Client: How does an antibody grip a surface that mixes greasy side chains with exposed charges? The target is a PB1 domain-containing protein from Asteroideae, and the binder is an Fv, numbered sequentially along each chain.

Target sequence: MTTLSSSNKKIKFHYGYGGTITPSKNGGKLRYEGGTNGIMKMDRGITYTELVVKLWDVCGPSMRLRCKLPHDDLDSLVHVWSDEDLAYVLEEYDQCSEDLKIRAILDDTLRFS

Starting Fv: VH: QVQLVQSGAEVKKPGSSVKVSCKASGGSSKLYGISWVRQAPGQGLEWMGGINMFFGTVNYAQKFQGRVTITADESTSTAYMELSSLRSEDTAVYYCARLEYLLWILDFWGQGTLVTVSS VL: DIVMTQSPDSLAVSLGERATINCKSSQSLFFSFENINYLAWYQQKPGQPPKLLIYWASTRASGVPDRFSGSGSGTDFTLTISSLQAEDVAVYYCQQGFQRPFTFGQGTKVEIK

A model of the two together, with the target as the first chain:
Amino acid sequence: MTTLSSSNKKIKFHYGYGGTITPSKNGGKLRYEGGTNGIMKMDRGITYTELVVKLWDVCGPSMRLRCKLPHDDLDSLVHVWSDEDLAYVLEEYDQCSEDLKIRAILDDTLRFS
Amino acid sequence: QVQLVQSGAEVKKPGSSVKVSCKASGGSSKLYGISWVRQAPGQGLEWMGGINMFFGTVNYAQKFQGRVTITADESTSTAYMELSSLRSEDTAVYYCARLEYLLWILDFWGQGTLVTVSS
Amino acid sequence: DIVMTQSPDSLAVSLGERATINCKSSQSLFFSFENINYLAWYQQKPGQPPKLLIYWASTRASGVPDRFSGSGSGTDFTLTISSLQAEDVAVYYCQQGFQRPFTFGQGTKVEIK
């Protein structure tokens, strides 16, 4: 975990919507195929509300944000509904040596009632 | 209250450009956009594009792609719409309207700017 | 683009009587996760900008009189003025916000009979 000066840090969201999650040939791993995909760069200090406005501005309103944790596969997405959820996801990425490139799926499918 | 004030009416020749300003004031939220909507005489409303006043992201209707440029000055809360290669059918009232992002609505409109394109 | 079609094009109604304006979209405006229809109604009086009346199909904007109500879902929507007043003489527009470009109906002119 970086210090309080981590506000200088940029993060990236690798987002997708309108595609499908499909198995890979090697088993166990999933991939996102098709749809619209892109990368957004922003300050790590972004609030949840600012993030959803940024994403909705591109993808359309009321899209649900789901994020993949670094060690999970696409069948174990975390719903992000708040600053607390966003902070949790970012902290999990901080514990990895990878770029802060959060895999996100914007979901228009209702699995949640 | 939220108020959008636009620049004054303009008379233009075909082939020229026009730049209309829209200054927003009185709001408490920083998370809004400014959209541009035109209305030809006796006609309906046509969305041209908009700008996210917080992030600077711009979106254009495909019909106007290449002819319209939308910009903003965040320090003055002012958006600008420039329409180039003007034709007589571009004669219209040009409105700015605030896109409230959390409700996804055009909740406040400017007074409109008449642009007349004639030889 | 989503095509918005209003009916009728014009309507003459006696003072105190009900005015009904219909709006049909070429595709659904319903986002099922939040149960929101991205449909708005505007009033435009001569020489004035449009004024927001109804958003999310049925939610009255602040300061709008109770005689204005919106209903409908999916592709079929209605604006109702329960008791027409003299100040309600205007053109009324429906507008979809479901996807860019935002599009408007052709307008319905309401007059006193």
């Amino acid at each position: 975990m970086t210090t309080l000066s981590s506000s200088n840090k940029k993060i990236k969201f690798h987002y997708g919507y309108g595609g499908t999650i499909t198995p890979s040939k090697n088993g166990g791993k999933l991939r996102y195929e098709g749809g619209t995909n892109g990368i957004m760069k922003m300050d790590r200090g972004i609030t949840y509300t600012e993030l959803v406005v940024k994403l909705w501005d591109v993808c359309g309103p009321s899209m649900r944000l789901r994020c993949k944790l670094p060690h999970d596969d696409l069948d174990s997405l975390v719903h992000v509904w708040s600053d607390e959820d966003l902070a949790y996801v970012l902290e999990e990425y901080d514990q990895c040596s990878e770029d802060l490139k959060i895999r996100a799926i914007l979901d228009d499918t209702l699995r949640f009632s | 209250q939220v108020q959008l004030v636009q620049s004054g009416a303009e008379v233009k020749k075909p082939g020229s450009s026009v730049k209309v300003s829209c200054k927003a004031s009185g709001g408490s939220s920083k998370l809004y956009g400014i959209s541009w909507v035109r209305q030809a005489p006796g006609q309906g409303l046509e969305w041209m594009g908009g700008i996210n006043m917080f992030f600077g992201t711009v979106n254009y209707a495909q019909k106007f792609q290449g002819r319209v440029t939308i910009t903003a000055d965040e320090s003055t809360s002012t958006a600008y719409m420039e329409l180039s290669s003007l034709r007589s059918e571009d004669t219209a009232v040009y409105y700015c309207a605030r896109l409230e992002y959390l409700l996804w609505i055009l909740d406040f409109w400017g007074q409109g700017t008449l642009v007349t394109v004639s030889s | 683009d989503i095509v918005m079609t209003q009916s009728p094009d014009s309507l003459a109604v006696s003072l105190g009587e009900r005015a009904t304006i219909n709006c049909k979209s070429s595709q659904s405006l319903f986002f099922s996760f939040e149960n929101i229809n991205y449909l708005a109604w505007y009033q435009q009086k001569p020489g004035q900008p449009p004024k927001l009346l109804i958003y999310w199909a049925s939610t009255r904007a602040s300061g709008v009189p109770d005689r204005f109500s919106g209903s409908g879902s999916g592709t079929d929507f209605t604006l109702t003025i329960s008791s027409l007043q003299a100040e309600d003489v205007a053109v009324y527009y429906c507008q979809q916000g479901f996807q860019r470009p935002f599009t408007f109906g052709q307008g319905t002119k309401v007059e006193i009979k």

Consultant: It has to cover the nonpolar patches while giving buried polar groups partners to replace water. On the target, a helix presents V53 and W56 among T49, E50, K54 and D57. Nearby lie loop residues P61, S62 and D108, and R64 on a strand. The heavy chain mainly faces the helix, and the light chain the loops. Every structure and binding change here is a computational prediction, not an observation.

Client: Taking the starting Fv as the template, what does heavy L102Q/W104F with light S32V do?

Consultant: It is predicted to bind far worse. In the template, heavy L102 and W104 in CDR-H3 rest against target T49, W56 and P61, and light S32 meets target L110. The variant cannot be placed reliably, so lost nonpolar coverage is only a possible cause.

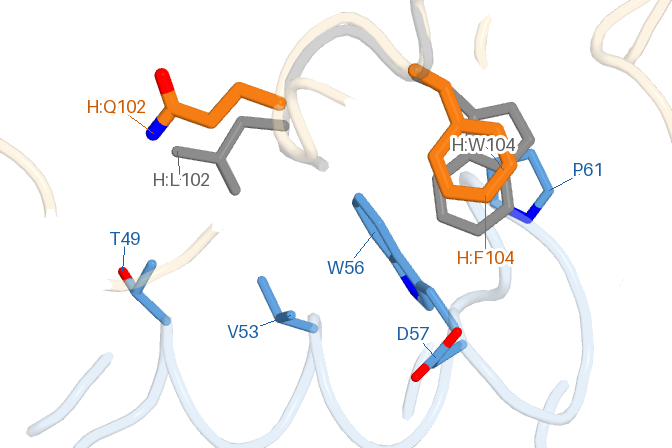
Heavy W104F/L102Q overlaid on the template's pose near target T49, W56 and P61, with old side chains gray, new ones orange and target residues blue. These views use one predicted model apiece and draw its polar contacts as dashes; a bond that most other predictions lack is treated as absent in the text.

Client: And heavy Y101L with light F31S/E34K?

Consultant: That is a predicted gain, and it becomes the template. In CDR-L1, light K34 lies against target W56 and S62, where the glutamate only grazed S62. Lysine's long hydrocarbon stem may suit the tryptophan, and its charge an acidic neighborhood. Light S31 mostly gives up the phenylalanine's contacts with target S62 and D108, while heavy L101 keeps target V53 but loses D57. No one substitution can be credited.

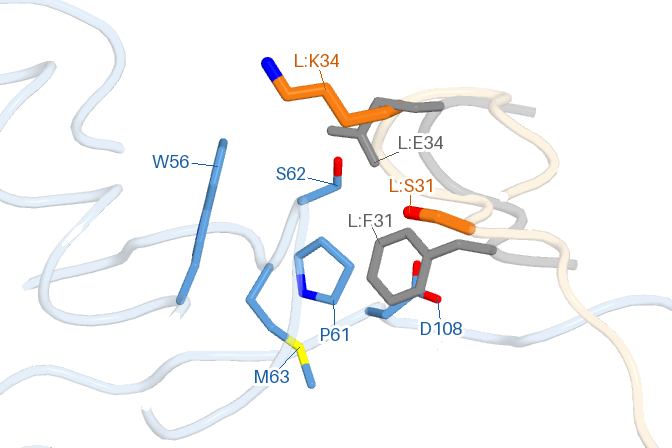
Light F31S/E34K near target W56, S62 and D108.

Client: What about heavy L31G/F54S/L102S?

Consultant: Binding is predicted to weaken greatly. Heavy F54 in CDR-H2 covers target E50, heavy L102 meets T49 and V53, and heavy L31 in CDR-H1 brushes all three. No dependable pose emerges, but glycine and serine plausibly offer too little surface to cover this helix.

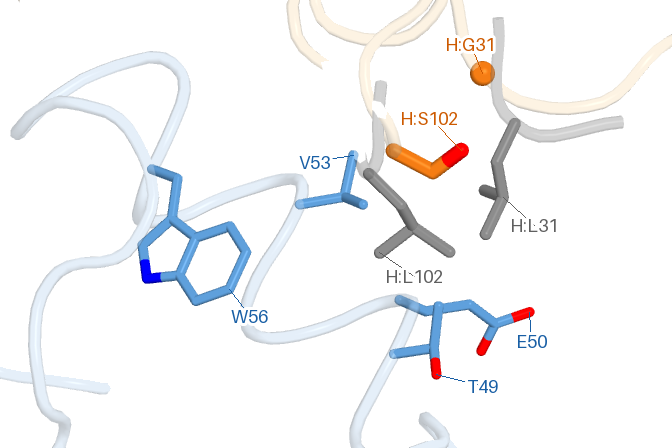
Heavy L102S/L31G by target T49, E50 and V53.

Client: How does light S32K/R100K fare?

Consultant: It is predicted to be neutral, so the template stays. Light K32 keeps the backbone hydrogen bond to target D108, which needs no particular side chain, and leans against that residue. In CDR-L3, light K100 preserves the salt bridge to target D57 but drops arginine's bond to its backbone. The charge may be what counts there.

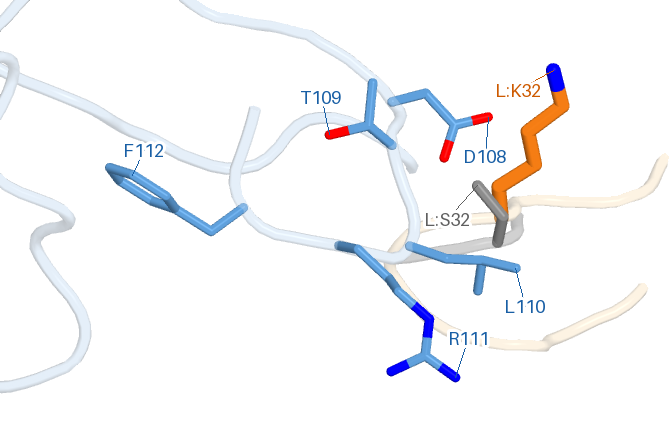
Light S32K beside target D108, T109 and L110.

Client: Suppose the step is light F33I/Y38F.

Consultant: That gives a poorer predicted binder. Light I33 still reaches target S62, M63 and R64, but loses W81 and the backbone bond to D108. Light F38 stays on target P61 and picks up W56, yet has no hydroxyl to bond with S62. Either loss could contribute.

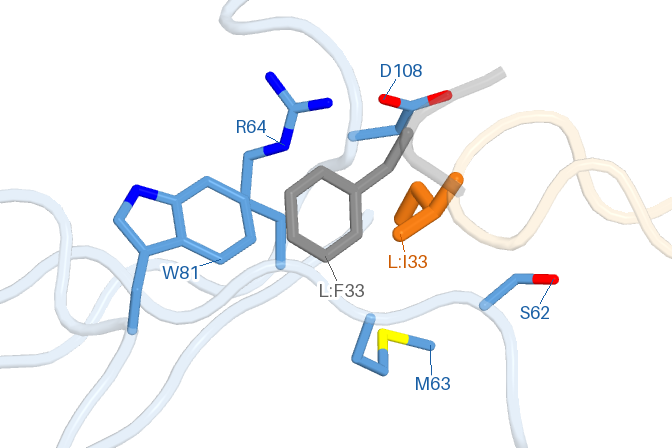
Light F33I among target S62, M63, R64, W81 and D108.

Client: And light F33Q/Y38F/F98Y?

Consultant: A large predicted loss. Light Q33 retains target R64, W81 and the bond to D108, but leaves S62 and M63. Light F38 again lacks the bond to target S62, although light Y98 in CDR-L3 now meets that serine. An amide may be a poor replacement for a broad ring, but the effects cannot be separated.

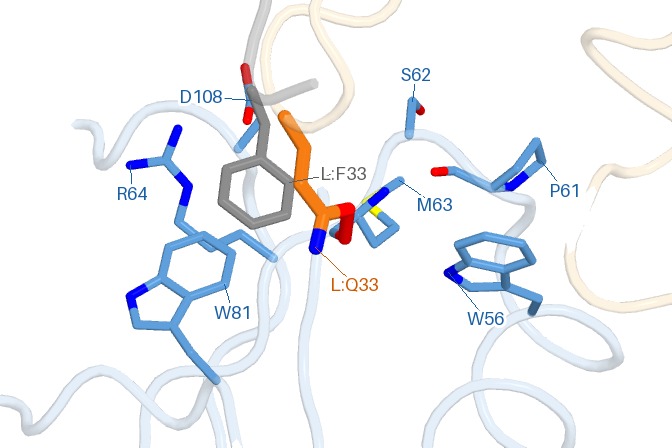
Light F33Q near target S62, R64, W81 and D108.

Client: What happens with heavy L31F and light F30L?

Consultant: The pair is predicted to be beneficial and joins the template. Heavy F31 settles onto target T49, E50 and V53, which leucine only skimmed, and heavy W104 regains target W56. Light position 30 hardly reaches target D108 with either residue. I infer that the larger ring covers the helix better, though it is not tried alone.

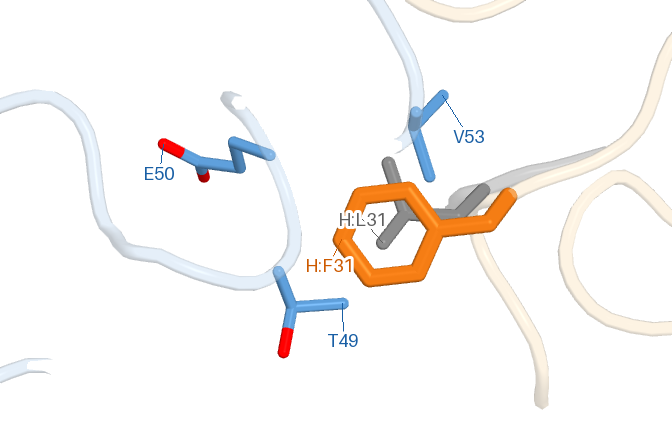
Heavy L31F alongside target T49, E50 and V53.

Client: What comes of heavy K30F/N52A/L102A?

Consultant: It is predicted to be strongly deleterious. Heavy K30 has a salt bridge to target E50, whereas phenylalanine finds no stable contact. Heavy A52 cannot make asparagine's hydrogen bond to target D57, and heavy A102 pulls back from T49 and V53. Two acidic groups lose partners as the packing thins, which probably explains it.

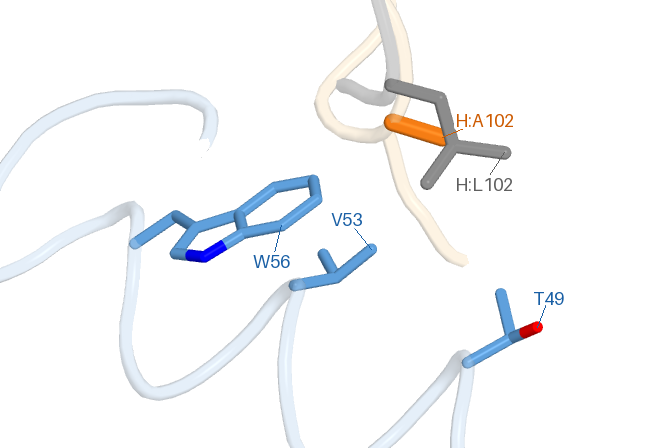
Heavy L102A near target T49, V53 and W56.

Client: How about light S31Y/S32N?

Consultant: Predicted binding is about unchanged, and the template stands. Light Y31 trades serine's hydrogen bond to target D108 for packing along P61, S62 and M63. Light N32 keeps one of two bonds to target D108. Added surface may offset the lost polar contacts.

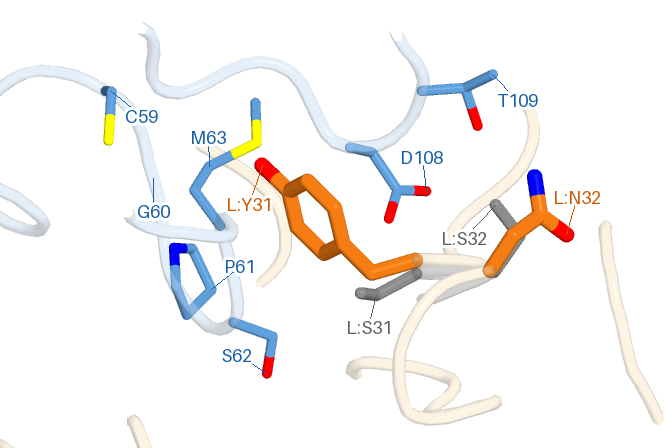
Light S31Y/S32N by target P61, S62, M63 and D108.

Client: And heavy F55Y/L101Y?

Consultant: This is predicted to strengthen binding, so both are carried forward. Heavy Y55 in CDR-H2 keeps the ring's contacts with target E50, V53 and K54 and adds a hydrogen bond to the E50 backbone. Heavy Y101, the starting residue restored, holds target V53 while both touching and bonding to D57. Heavy L102 loosens from the helix, but tyrosine's combination of ring and hydroxyl seems to suit this mixed surface.

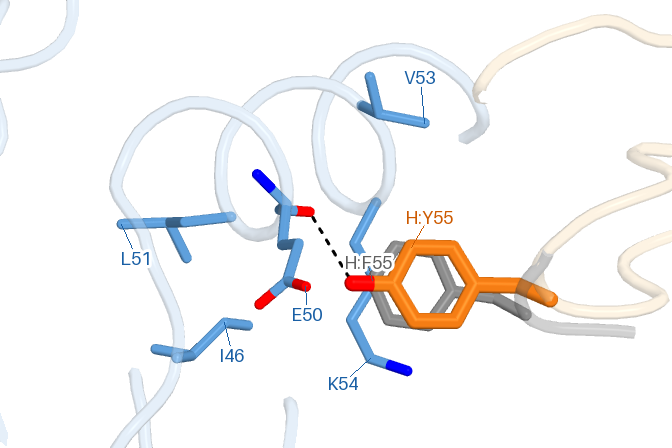
Heavy F55Y beside target E50, V53 and K54.

Client: What does heavy T57N with light F98N give?

Consultant: It is predicted to bind worse. Heavy N57 in CDR-H2 bonds to target D57, where threonine simply rested against it. However, light N98 loses the ring's contact with target S62, light S31 also leaves S62, and heavy W104 slips off target W56. The lost contacts apparently outweigh the new polar ones.

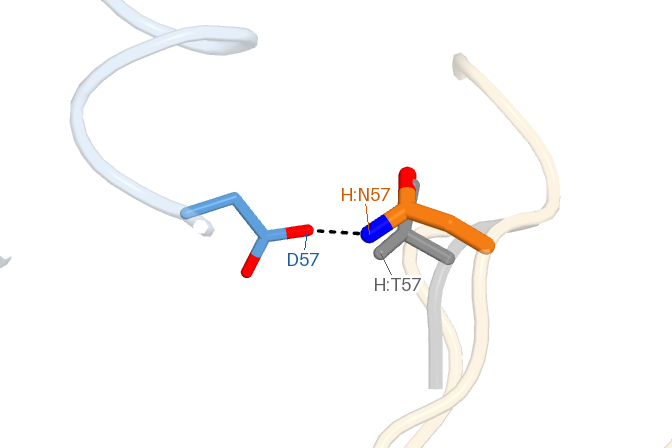
Heavy T57N next to target D57.

Client: And heavy N52Y with light S31G/R100K?

Consultant: That is a much poorer predicted binder. Heavy Y52 contacts target V53 and D57 without asparagine's hydrogen bond. Its bulk may disturb its neighbors, since heavy F54 leaves target E50 and heavy Y55 loses its bond there. Light G31 gives up the bond to target S62. Light K100 keeps both of arginine's interactions with target D57, making it the least likely cause.

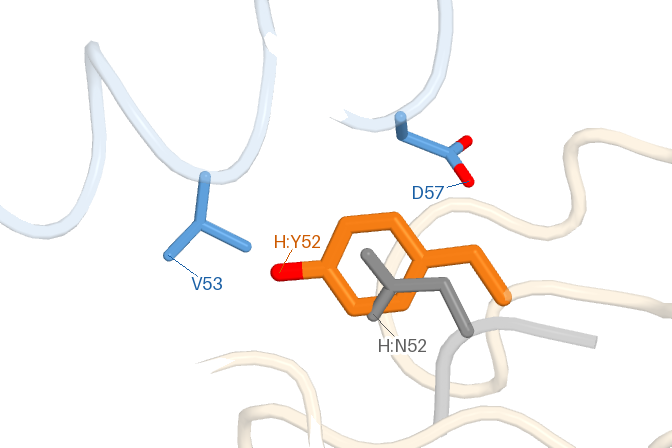
Heavy N52Y by target V53 and D57.

Client: What about heavy Y101E/L102Q?

Consultant: The predicted loss is large. Heavy E101 still touches target V53, but replaces a hydrogen bond to D57 with a negative charge close to that acid, which should repel it. Heavy Q102 meets target T49 more fully than leucine does, evidently without compensating.

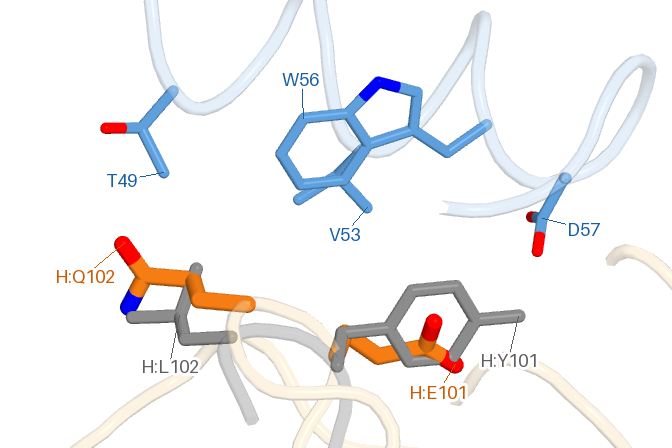
Heavy Y101E/L102Q near target T49, V53 and D57.

Client: How does heavy Y101N with light K34L/Y38L compare?

Consultant: It is predicted to bind much worse. Heavy N101 keeps target V53 but loses D57, so an uncharged residue can also forfeit that contact. Light L34 rests on target W56 but cannot make lysine's bond to the P61 backbone, and light L38 keeps P61 while losing S62. The damage may be spread across both chains.

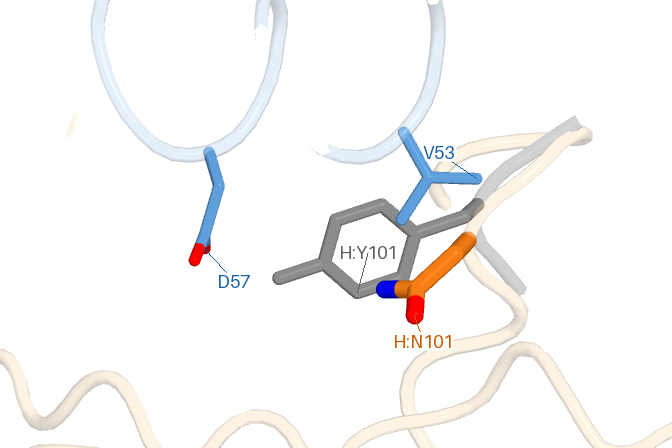
Heavy Y101N beside target V53 and D57.

Client: And heavy Y101E with light F98Q?

Consultant: This pair is predicted to be highly deleterious. Heavy E101 again sets its charge near target D57, and light Q98 leaves target S62, only grazing P61. Both variants with this glutamate suffer, which supports repulsion, although neither isolates it.

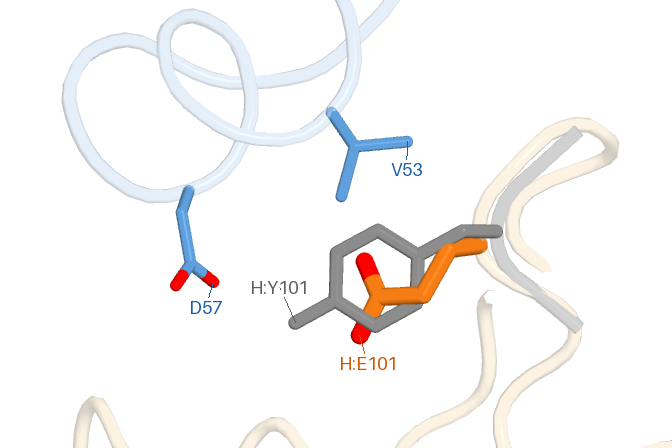
Heavy Y101E facing target V53 and D57.

Client: What does light F33Y/Y38G do?

Consultant: It is predicted to weaken binding sharply. Light Y33 shifts from target R64 and H79 to W56, S62 and W81, losing the backbone bond to D108. Light G38 has no side chain to cover target P61 and S62, and light K34 loses its bond to P61. Removing that ring may let CDR-L1 rearrange.

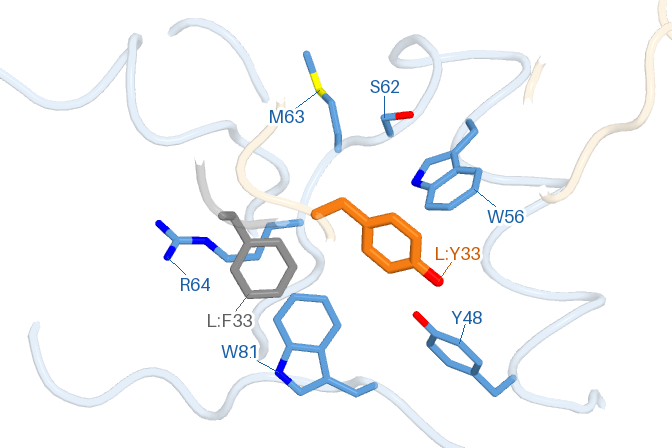
Light F33Y, with the old binder overlaid on the new pose, near target W56, S62, R64 and W81.

Client: Which design is best overall?

Consultant: The template carrying heavy L31F/F55Y and light F30L/F31S/E34K, with heavy Y101 restored. It is predicted to bind far better than the start, and its modelled interface is confident.

Final Fv: VH: QVQLVQSGAEVKKPGSSVKVSCKASGGSSKFYGISWVRQAPGQGLEWMGGINMFYGTVNYAQKFQGRVTITADESTSTAYMELSSLRSEDTAVYYCARLEYLLWILDFWGQGTLVTVSS VL: DIVMTQSPDSLAVSLGERATINCKSSQSLLSSFKNINYLAWYQQKPGQPPKLLIYWASTRASGVPDRFSGSGSGTDFTLTISSLQAEDVAVYYCQQGFQRPFTFGQGTKVEIK

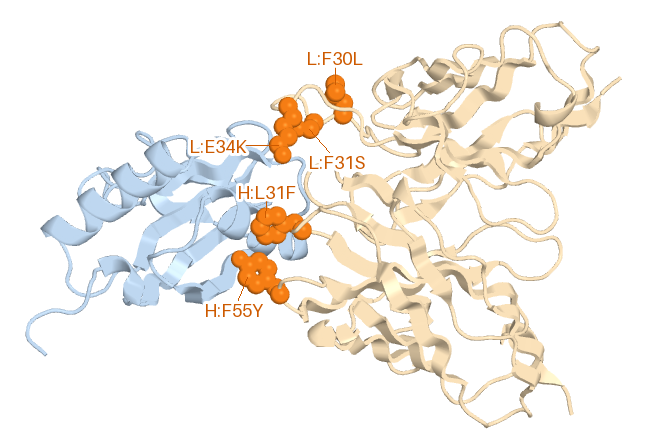
The whole final complex, with the target pale blue, the binder pale orange and side chains that differ from the start as orange spheres.

Client: So what does this target want from a binder?

Consultant: The predictions favor aromatic cover on its helix, with partners for the acids. Heavy F31, F54, Y55 and Y101 cover target T49 through D57, the tyrosines adding hydrogen bonds, and heavy W104 covers W56 and P61. Target E50 pairs with heavy K30. Target D57 takes hydrogen bonds from heavy N52 and Y101 and a positive charge from light position 100, where lysine can stand in for arginine.

On the loop side, they favor rings at light F33, Y38 and F98, around target R64, P61 and S62, with light K34 bonding to the P61 backbone. Light positions 31 and 32 tolerate some larger side chains.

They disfavor a negative charge near target D57, replacing heavy N52, shrinking the main rings, and making heavy L102 small or polar. Because the substitutions always come in groups, each single-position preference remains an inference.